Designing a nanobody against a histidine kinase domain protein

The target is a signal transduction histidine kinase dimerisation/phosphoacceptor domain-containing protein, and the sequence used here may be just one domain of it.

Target sequence: MKHEFVNPLKPIGYVEPEVLQHEAAVRLFIGRVATLVDELDSAARTVNADSPATARHLRLVSQQMSAMALTALETWPKGPRRS

The binder is a 126-residue nanobody (VHH), starting from: AVQLQASGGGFVQPGGSLRLSCAASGFTDDYSAMGWFRQAPGKEREFVSAIRLSGDSTYYADSVKGRFTISRDNSKNTVYLQMNSLRAEDTATYYCARQQRKTLRLSPDEDEYDVWGQGTQVTVSS

The site is helical. It includes the target's nonpolar Ile30, Ala34, Val37, Leu70 and Leu73, acidic Asp38 and Asp41, polar Ser62, Gln63 and Ser66, and basic Arg27 and Arg45. The nanobody meets it with three loops, CDR1, CDR2 and CDR3.

Numbering is sequential along each chain, not by an antibody scheme, and residues are the binder's unless marked as the target's. Every structure and every gain, loss or neutral effect described here is computed, not measured. Each variant is made from, and compared with, the best design so far, called the working design.

Variant 1. Arg52 in CDR2 rests against target Ala34 and forms a salt bridge with target Asp38. What does p.Arg52His do? Result: Predicted affinity falls, and the variant cannot be placed reliably on the target. Histidine is shorter and mostly uncharged, so it probably cannot maintain the salt bridge.

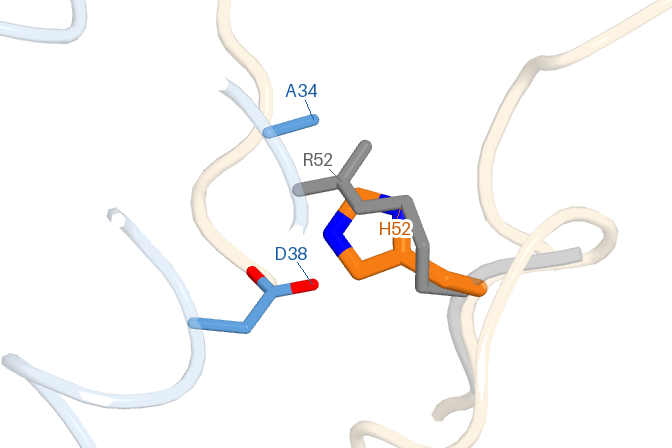
The p.Arg52His substitution laid onto the working design's pose, with the old side chain gray, the new one orange, and target Ala34 and Asp38 blue. Only one of the repeated predictions is pictured each time, with dashes for its possible hydrogen bonds; a bond that most other predictions lack is treated as absent in the text.

Variant 2. Leu106 in CDR3 lies against target Asp38. How does p.Leu106Tyr fare? Result: The variant ranks lower, and its binding geometry is uncertain. A bulky aromatic ring may fit poorly in the space beside the aspartate.

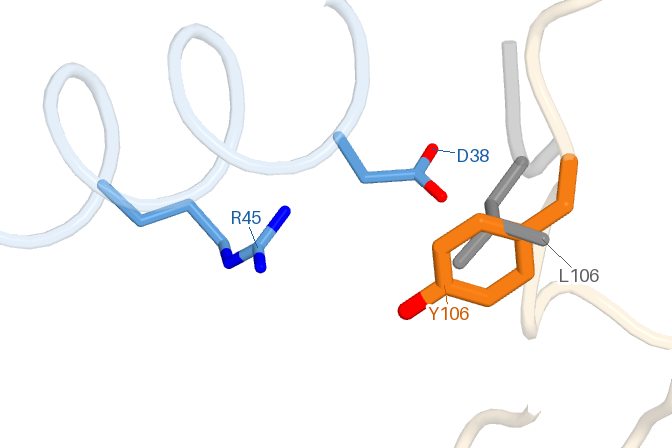
The p.Leu106Tyr substitution with target Asp38 and Arg45.

Variant 3. Ser57 in CDR2 sits against target Asp38 and hydrogen-bonds to it. What follows from p.Ser57Lys? Result: The variant is predicted to bind worse, and its contacts are unresolved. Although lysine complements the aspartate's charge, its long chain may be unable to reproduce serine's close hydrogen bond.

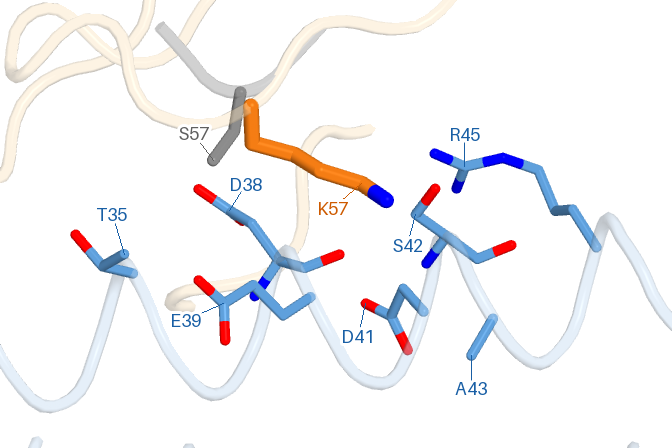
The p.Ser57Lys substitution laid onto the working design's pose, near target Asp38, Glu39 and Asp41.

Variant 4. In CDR2, Arg52 pairs with target Asp38, Ser54 grazes target Gly31 and Thr35, and Thr58 grazes target Arg45. What is the combined effect of p.Arg52Ser, p.Ser54Asp and p.Thr58Ala? Result: Predicted affinity decreases, and no dependable complex emerges. Removing a positive charge and adding a negative one near target Asp38 is a plausible cause, though the substitutions cannot be judged separately.

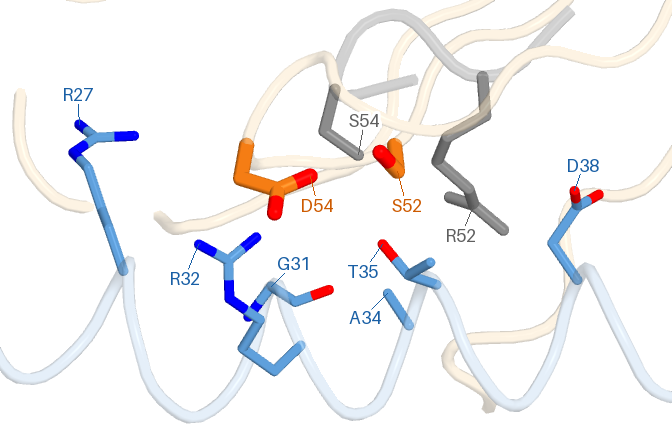
The p.Ser54Asp and p.Arg52Ser substitutions with target Gly31, Ala34, Thr35 and Asp38.

Variant 5. Tyr31 in CDR1 contacts target Ile30 and Leu73, while in CDR3 Lys102 brushes target Leu70 and Leu106 meets target Asp38. How do p.Tyr31Met, p.Lys102Ile and p.Leu106His fare together? Result: The variant ranks far lower, with no trustworthy pose. Packing may suffer in both loops at once, but no single substitution can be blamed.

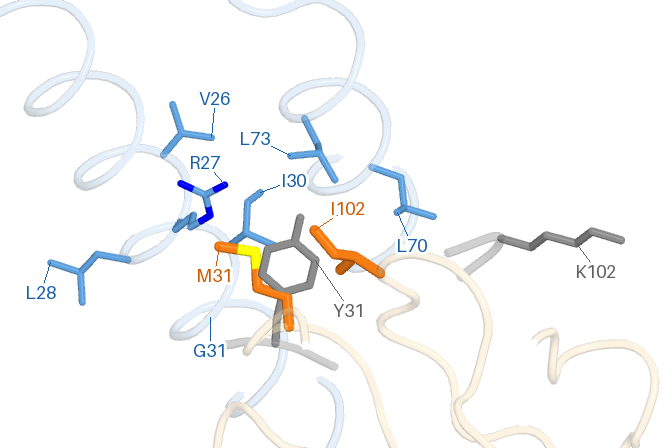
The p.Tyr31Met and p.Lys102Ile substitutions laid onto the working design's pose, near target Ile30, Leu70 and Leu73.

Variant 6. What happens when p.Ser57Arg replaces the serine hydrogen-bonded to target Asp38? Result: The substitution is predicted to be deleterious, and the arginine's placement is uncertain. Taken with the lysine variant, this suggests that small size matters more here than complementary charge.

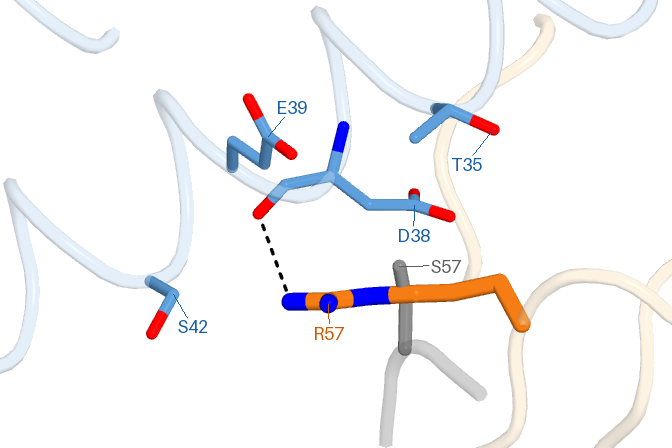
The p.Ser57Arg substitution with target Thr35, Asp38, Glu39 and Ser42.

Variant 7. Lys102 in CDR3 makes only glancing contact with target Leu70. What does p.Lys102Arg do? Result: Predicted affinity rises, and this variant becomes the working design. Arginine keeps the positive charge and touches target Leu70 just as lightly, so the contacts do not explain the gain.

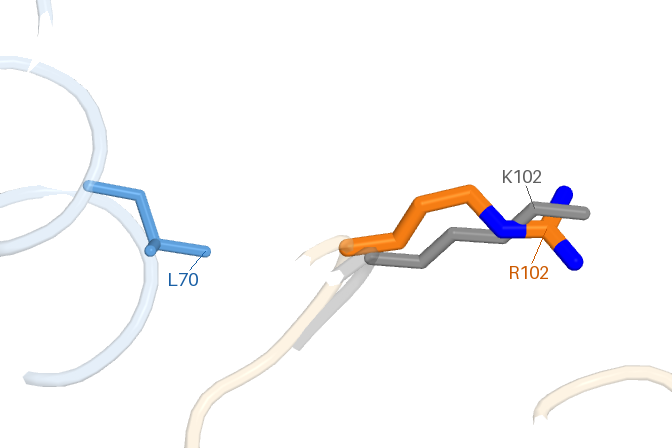
The p.Lys102Arg substitution with target Leu70.

Variant 8. How does p.Arg52Lys fare, replacing the arginine that rests on target Ala34 and pairs with target Asp38? Result: Predicted affinity falls sharply, and no reliable pose is found. Positive charge alone seems insufficient. Arginine's longer reach and flat guanidinium group, which can donate several hydrogen bonds, probably suit this aspartate better.

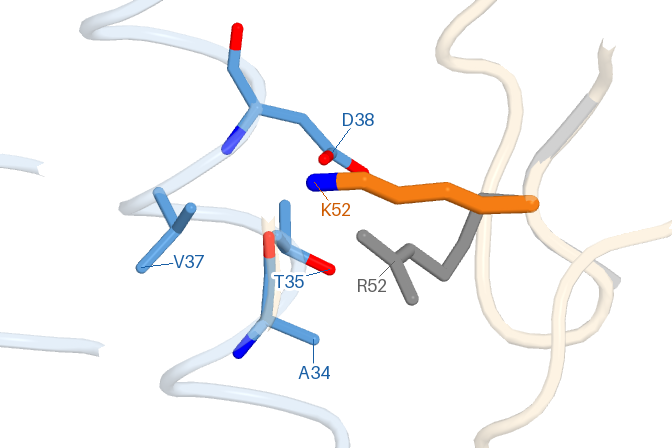
The p.Arg52Lys substitution laid onto the working design's pose, near target Ala34 and Asp38.

Variant 9. Ser54 in CDR2 skims target Gly31, and Arg101 and Arg102 in CDR3 skim target Leu70. What comes of p.Ser54Tyr, p.Arg101Ser and p.Arg102Pro? Result: The variant is predicted to bind far worse. Tyr54 lies against target Arg27 and Ile30 and hydrogen-bonds to that arginine's backbone, Pro102 rests on target Leu70, and Ser101 has no lasting contact. Elsewhere, Thr103 loses its hydrogen bond to target Ser66, Ser57 loses its packing against target Asp38, and Leu104 trades target Ala34 for target Val33. The new contacts may come at the cost of more valuable ones.

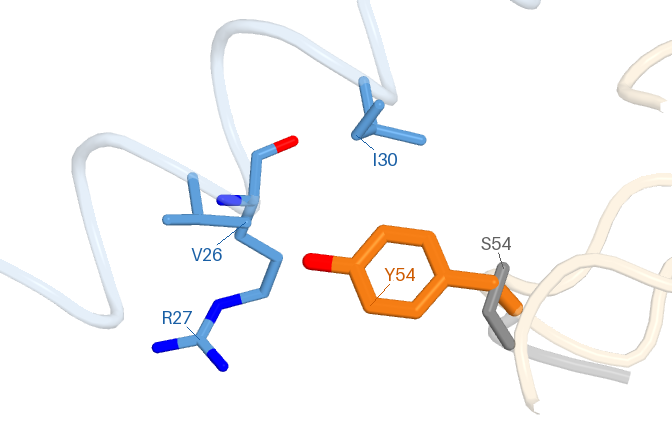
The p.Ser54Tyr substitution with target Val26, Arg27 and Ile30, the earlier binder laid onto the variant's pose.

Variant 10. In CDR1, Asp29 brushes target Arg27 and Ser32 has no consistent contact, while Ser54 in CDR2 brushes target Gly31. How do p.Asp29Gly, p.Ser32Leu and p.Ser54Tyr fare? Result: Predicted affinity decreases greatly, leaving the contacts uncertain. Two bulkier side chains and a flexible glycine may disturb the loops. Tyr54 also appears in variant 9, but neither variant isolates it.

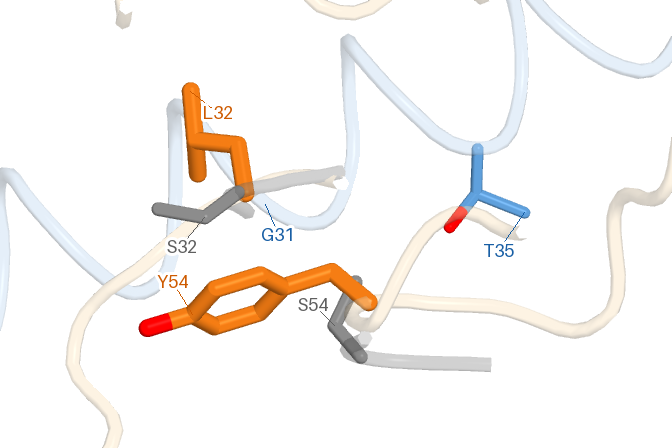
The p.Ser54Tyr and p.Ser32Leu substitutions laid onto the working design's pose, near target Gly31 and Thr35.

Variant 11. Phe27 in CDR1 has no lasting target contact, and Arg52 pairs with target Asp38. Arg105 in CDR3 lies along target Val37, Gln63 and Ser66, with a salt bridge to target Asp41 and a hydrogen bond to target Ser62. What do p.Phe27Gln, p.Arg52Met and p.Arg105Tyr do together? Result: The variant ranks far lower and cannot be placed with confidence. Neither methionine nor tyrosine carries a positive charge, so losing both salt bridges is a likely cause.

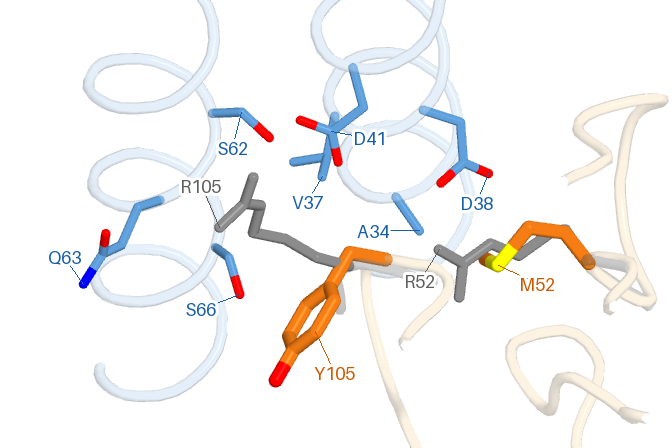
The p.Arg105Tyr and p.Arg52Met substitutions laid onto the working design's pose, near target Asp38, Asp41 and Ser62.

Variant 12. Thr58 in CDR2 only just reaches target Arg45. What is the effect of p.Thr58Asp? Result: It is predicted to be strongly deleterious. Asp58 keeps the same marginal contact and forms no salt bridge, so the contacts offer no explanation. Longer-range repulsion from target Asp38 and Asp41 is one possibility.

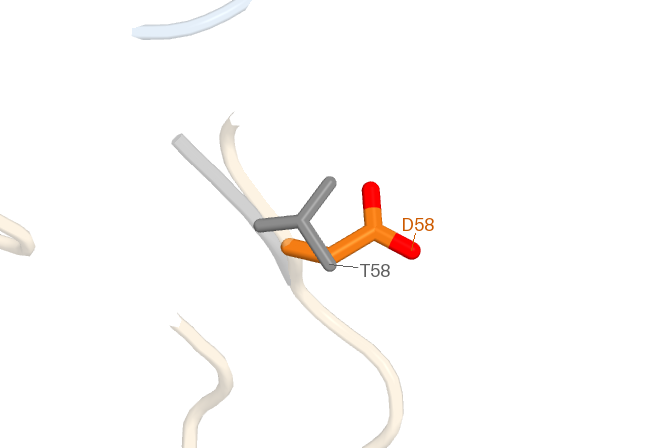
The p.Thr58Asp substitution, with no target residue close enough to draw.

Variant 13. Asp29 in CDR1 grazes target Arg27, while Asp56 in CDR2 and Gln100 in CDR3 have no persistent target contact. How do p.Asp29Asn, p.Asp56Gly and p.Gln100Gly fare? Result: Predicted affinity increases greatly, and all three join Arg102 in the working design. Their contacts are unchanged and do not account for the gain. Removing two negative charges may ease the approach to the site's acidic patch, or the glycines may let the loops settle better, but the contributions cannot be separated.

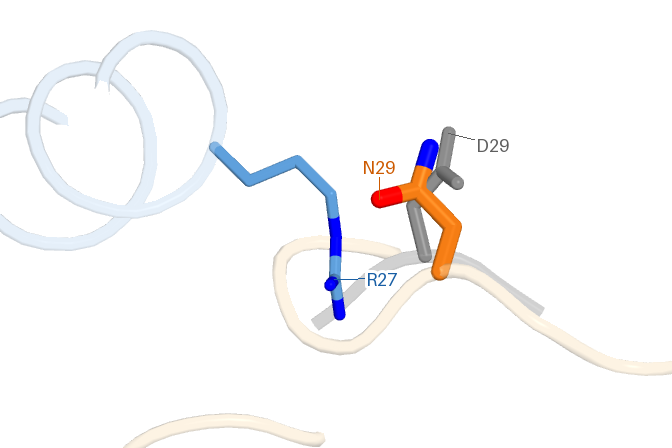
The p.Asp29Asn substitution with target Arg27.

Variant 14. Arg105 pairs with target Asp41 and also contacts target Val37, Ser62, Gln63 and Ser66. What does p.Arg105Glu do? Result: The variant is predicted to bind much worse, with no dependable pose. Reversing the charge probably turns attraction to target Asp41 into repulsion.

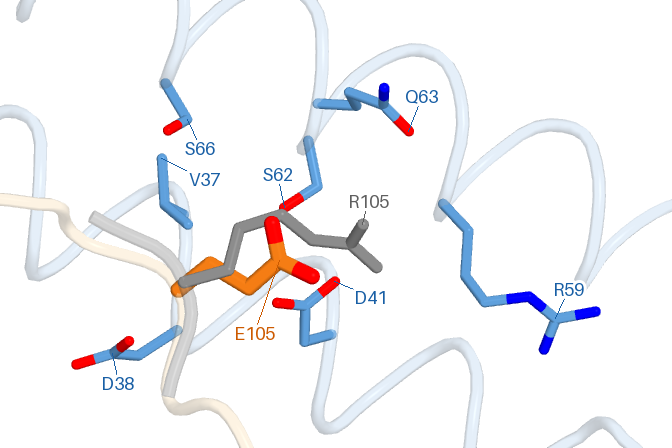
The p.Arg105Glu substitution laid onto the working design's pose, near target Val37, Asp41 and Ser62.

Variant 15. Thr28 in CDR1 makes no sustained contact with the target. What follows from p.Thr28Glu? Result: The substitution is predicted to be roughly neutral and is not carried forward. Glu28 also has no steady partner, which suggests that the cost of added negative charge depends on where it sits.

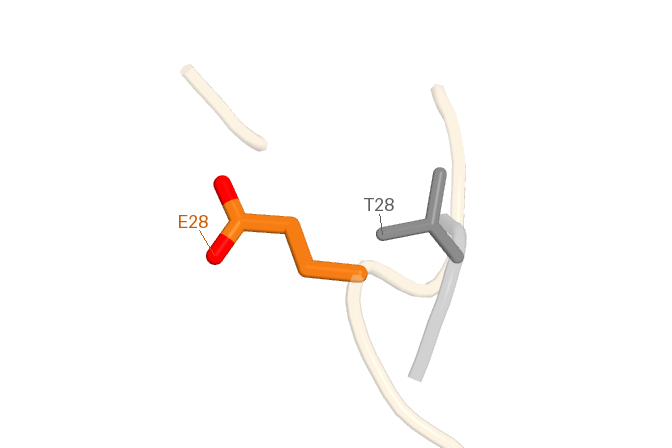
The p.Thr28Glu substitution, with no target residue near enough to show.

Variant 16. Tyr31 now rests on target Arg27 and Ile30, Arg101 brushes target Leu70 and Leu73, and Arg105 bonds with target Asp41 and Ser62. How do p.Tyr31Phe, p.Arg101Lys and p.Arg105Ile fare? Result: Predicted affinity falls steeply. Phe31 meets target Ile30 and Leu73, and Lys101 has no stable contact. Ile105 still touches target Val37 and Gln63 but makes neither polar bond, and Ser57 and Leu106 lose their packing against target Asp38. These losses around the aspartates probably outweigh a new salt bridge between Arg102 and target Glu74.

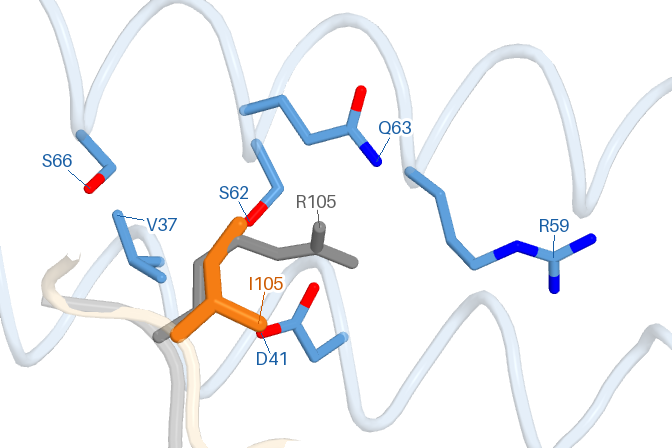
The p.Arg105Ile substitution with target Val37, Asp41, Ser62 and Gln63.

Variant 17. In CDR3, Arg101 skims target Leu70 and Leu73, Arg102 skims target Leu70, and Thr103 hydrogen-bonds to target Ser66. What comes of p.Arg101Ser, p.Arg102Pro and p.Thr103Ser? Result: The variant ranks much lower. Ser101 has no lasting contact, and Pro102 and Ser103 only graze the target. Leu104 gains contact with target Ala69 but loses its packing against target Ala34 and Ser66. Both hydrogen bonds to target Ser66, from residue 103 and the Leu104 backbone, are gone. The loop probably shifts, perhaps because proline restricts its backbone, though proline is not tested alone.

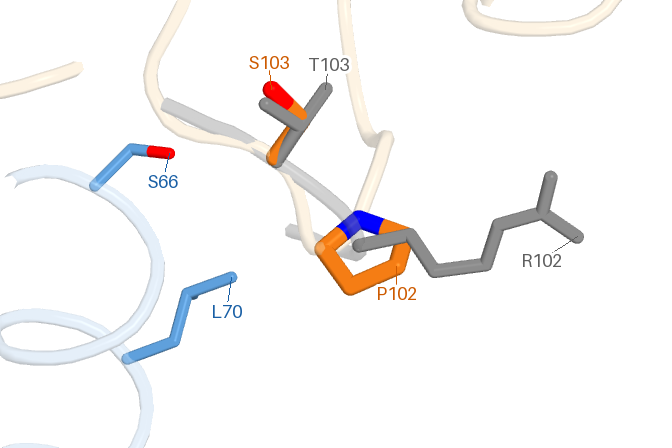
The p.Thr103Ser and p.Arg102Pro substitutions with target Ser66 and Leu70.

Variant 18. Ser32 has no regular target contact, Arg102 lightly touches target Leu70, and Leu106 lies against target Asp38. What do p.Ser32Leu, p.Arg102Pro and p.Leu106Ile do together? Result: They are predicted to be strongly deleterious, and the pose is unresolved. Proline or the β-branched isoleucine may distort CDR3, and the added leucine may crowd CDR1.

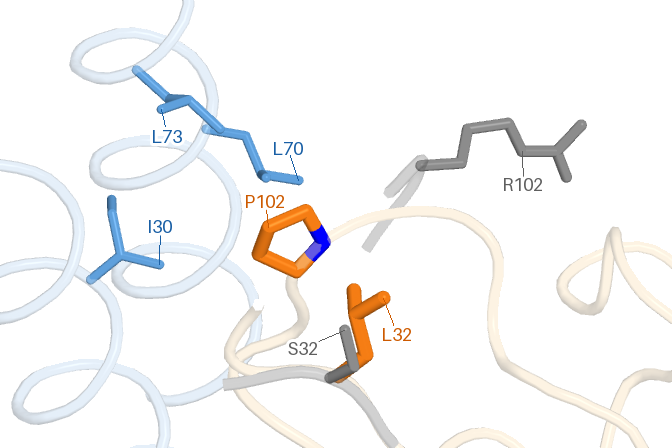
The p.Arg102Pro and p.Ser32Leu substitutions laid onto the working design's pose, near target Ile30, Leu70 and Leu73.

The best design overall is variant 13, which carries p.Asp29Asn, p.Asp56Gly, p.Gln100Gly and p.Lys102Arg. It ranks far higher than the starting design, and its interface is predicted with confidence.

Final sequence: AVQLQASGGGFVQPGGSLRLSCAASGFTNDYSAMGWFRQAPGKEREFVSAIRLSGGSTYYADSVKGRFTISRDNSKNTVYLQMNSLRAEDTATYYCARQGRRTLRLSPDEDEYDVWGQGTQVTVSS

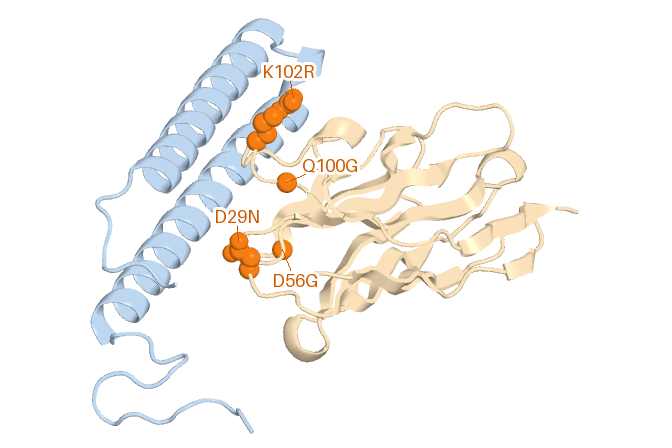
The whole final complex, with the target pale blue, the binder pale orange, and side chains that differ from the start as orange spheres.

Against this target, the predictions favor two arginines facing the aspartates: Arg52 for target Asp38 and Arg105 for target Asp41. Even lysine is a poor replacement at position 52. Around target Asp38, they also favor a small hydrogen-bonding serine at 57 and leucine at 106. Thr103 and the Leu104 backbone hydrogen-bond to target Ser66, while the Leu104 side chain covers target Ile30, Ala34 and Leu70. Tyr31 rests on target Arg27 and Ile30, and Tyr59 on target Arg45, although no variant isolates positions 31, 59, 103 or 104.

The predicted gains come from the edge of this interface, with arginine at 102 and the combination of Asn29, Gly56 and Gly100. The predictions argue against long basic side chains at 57, tyrosine at 106, acidic residues at 58 or 105, and the tested combinations containing Leu32, Tyr54 or Pro102. Overall, they favor keeping the central salt bridges and hydrogen bonds intact while adjusting the loop residues around them.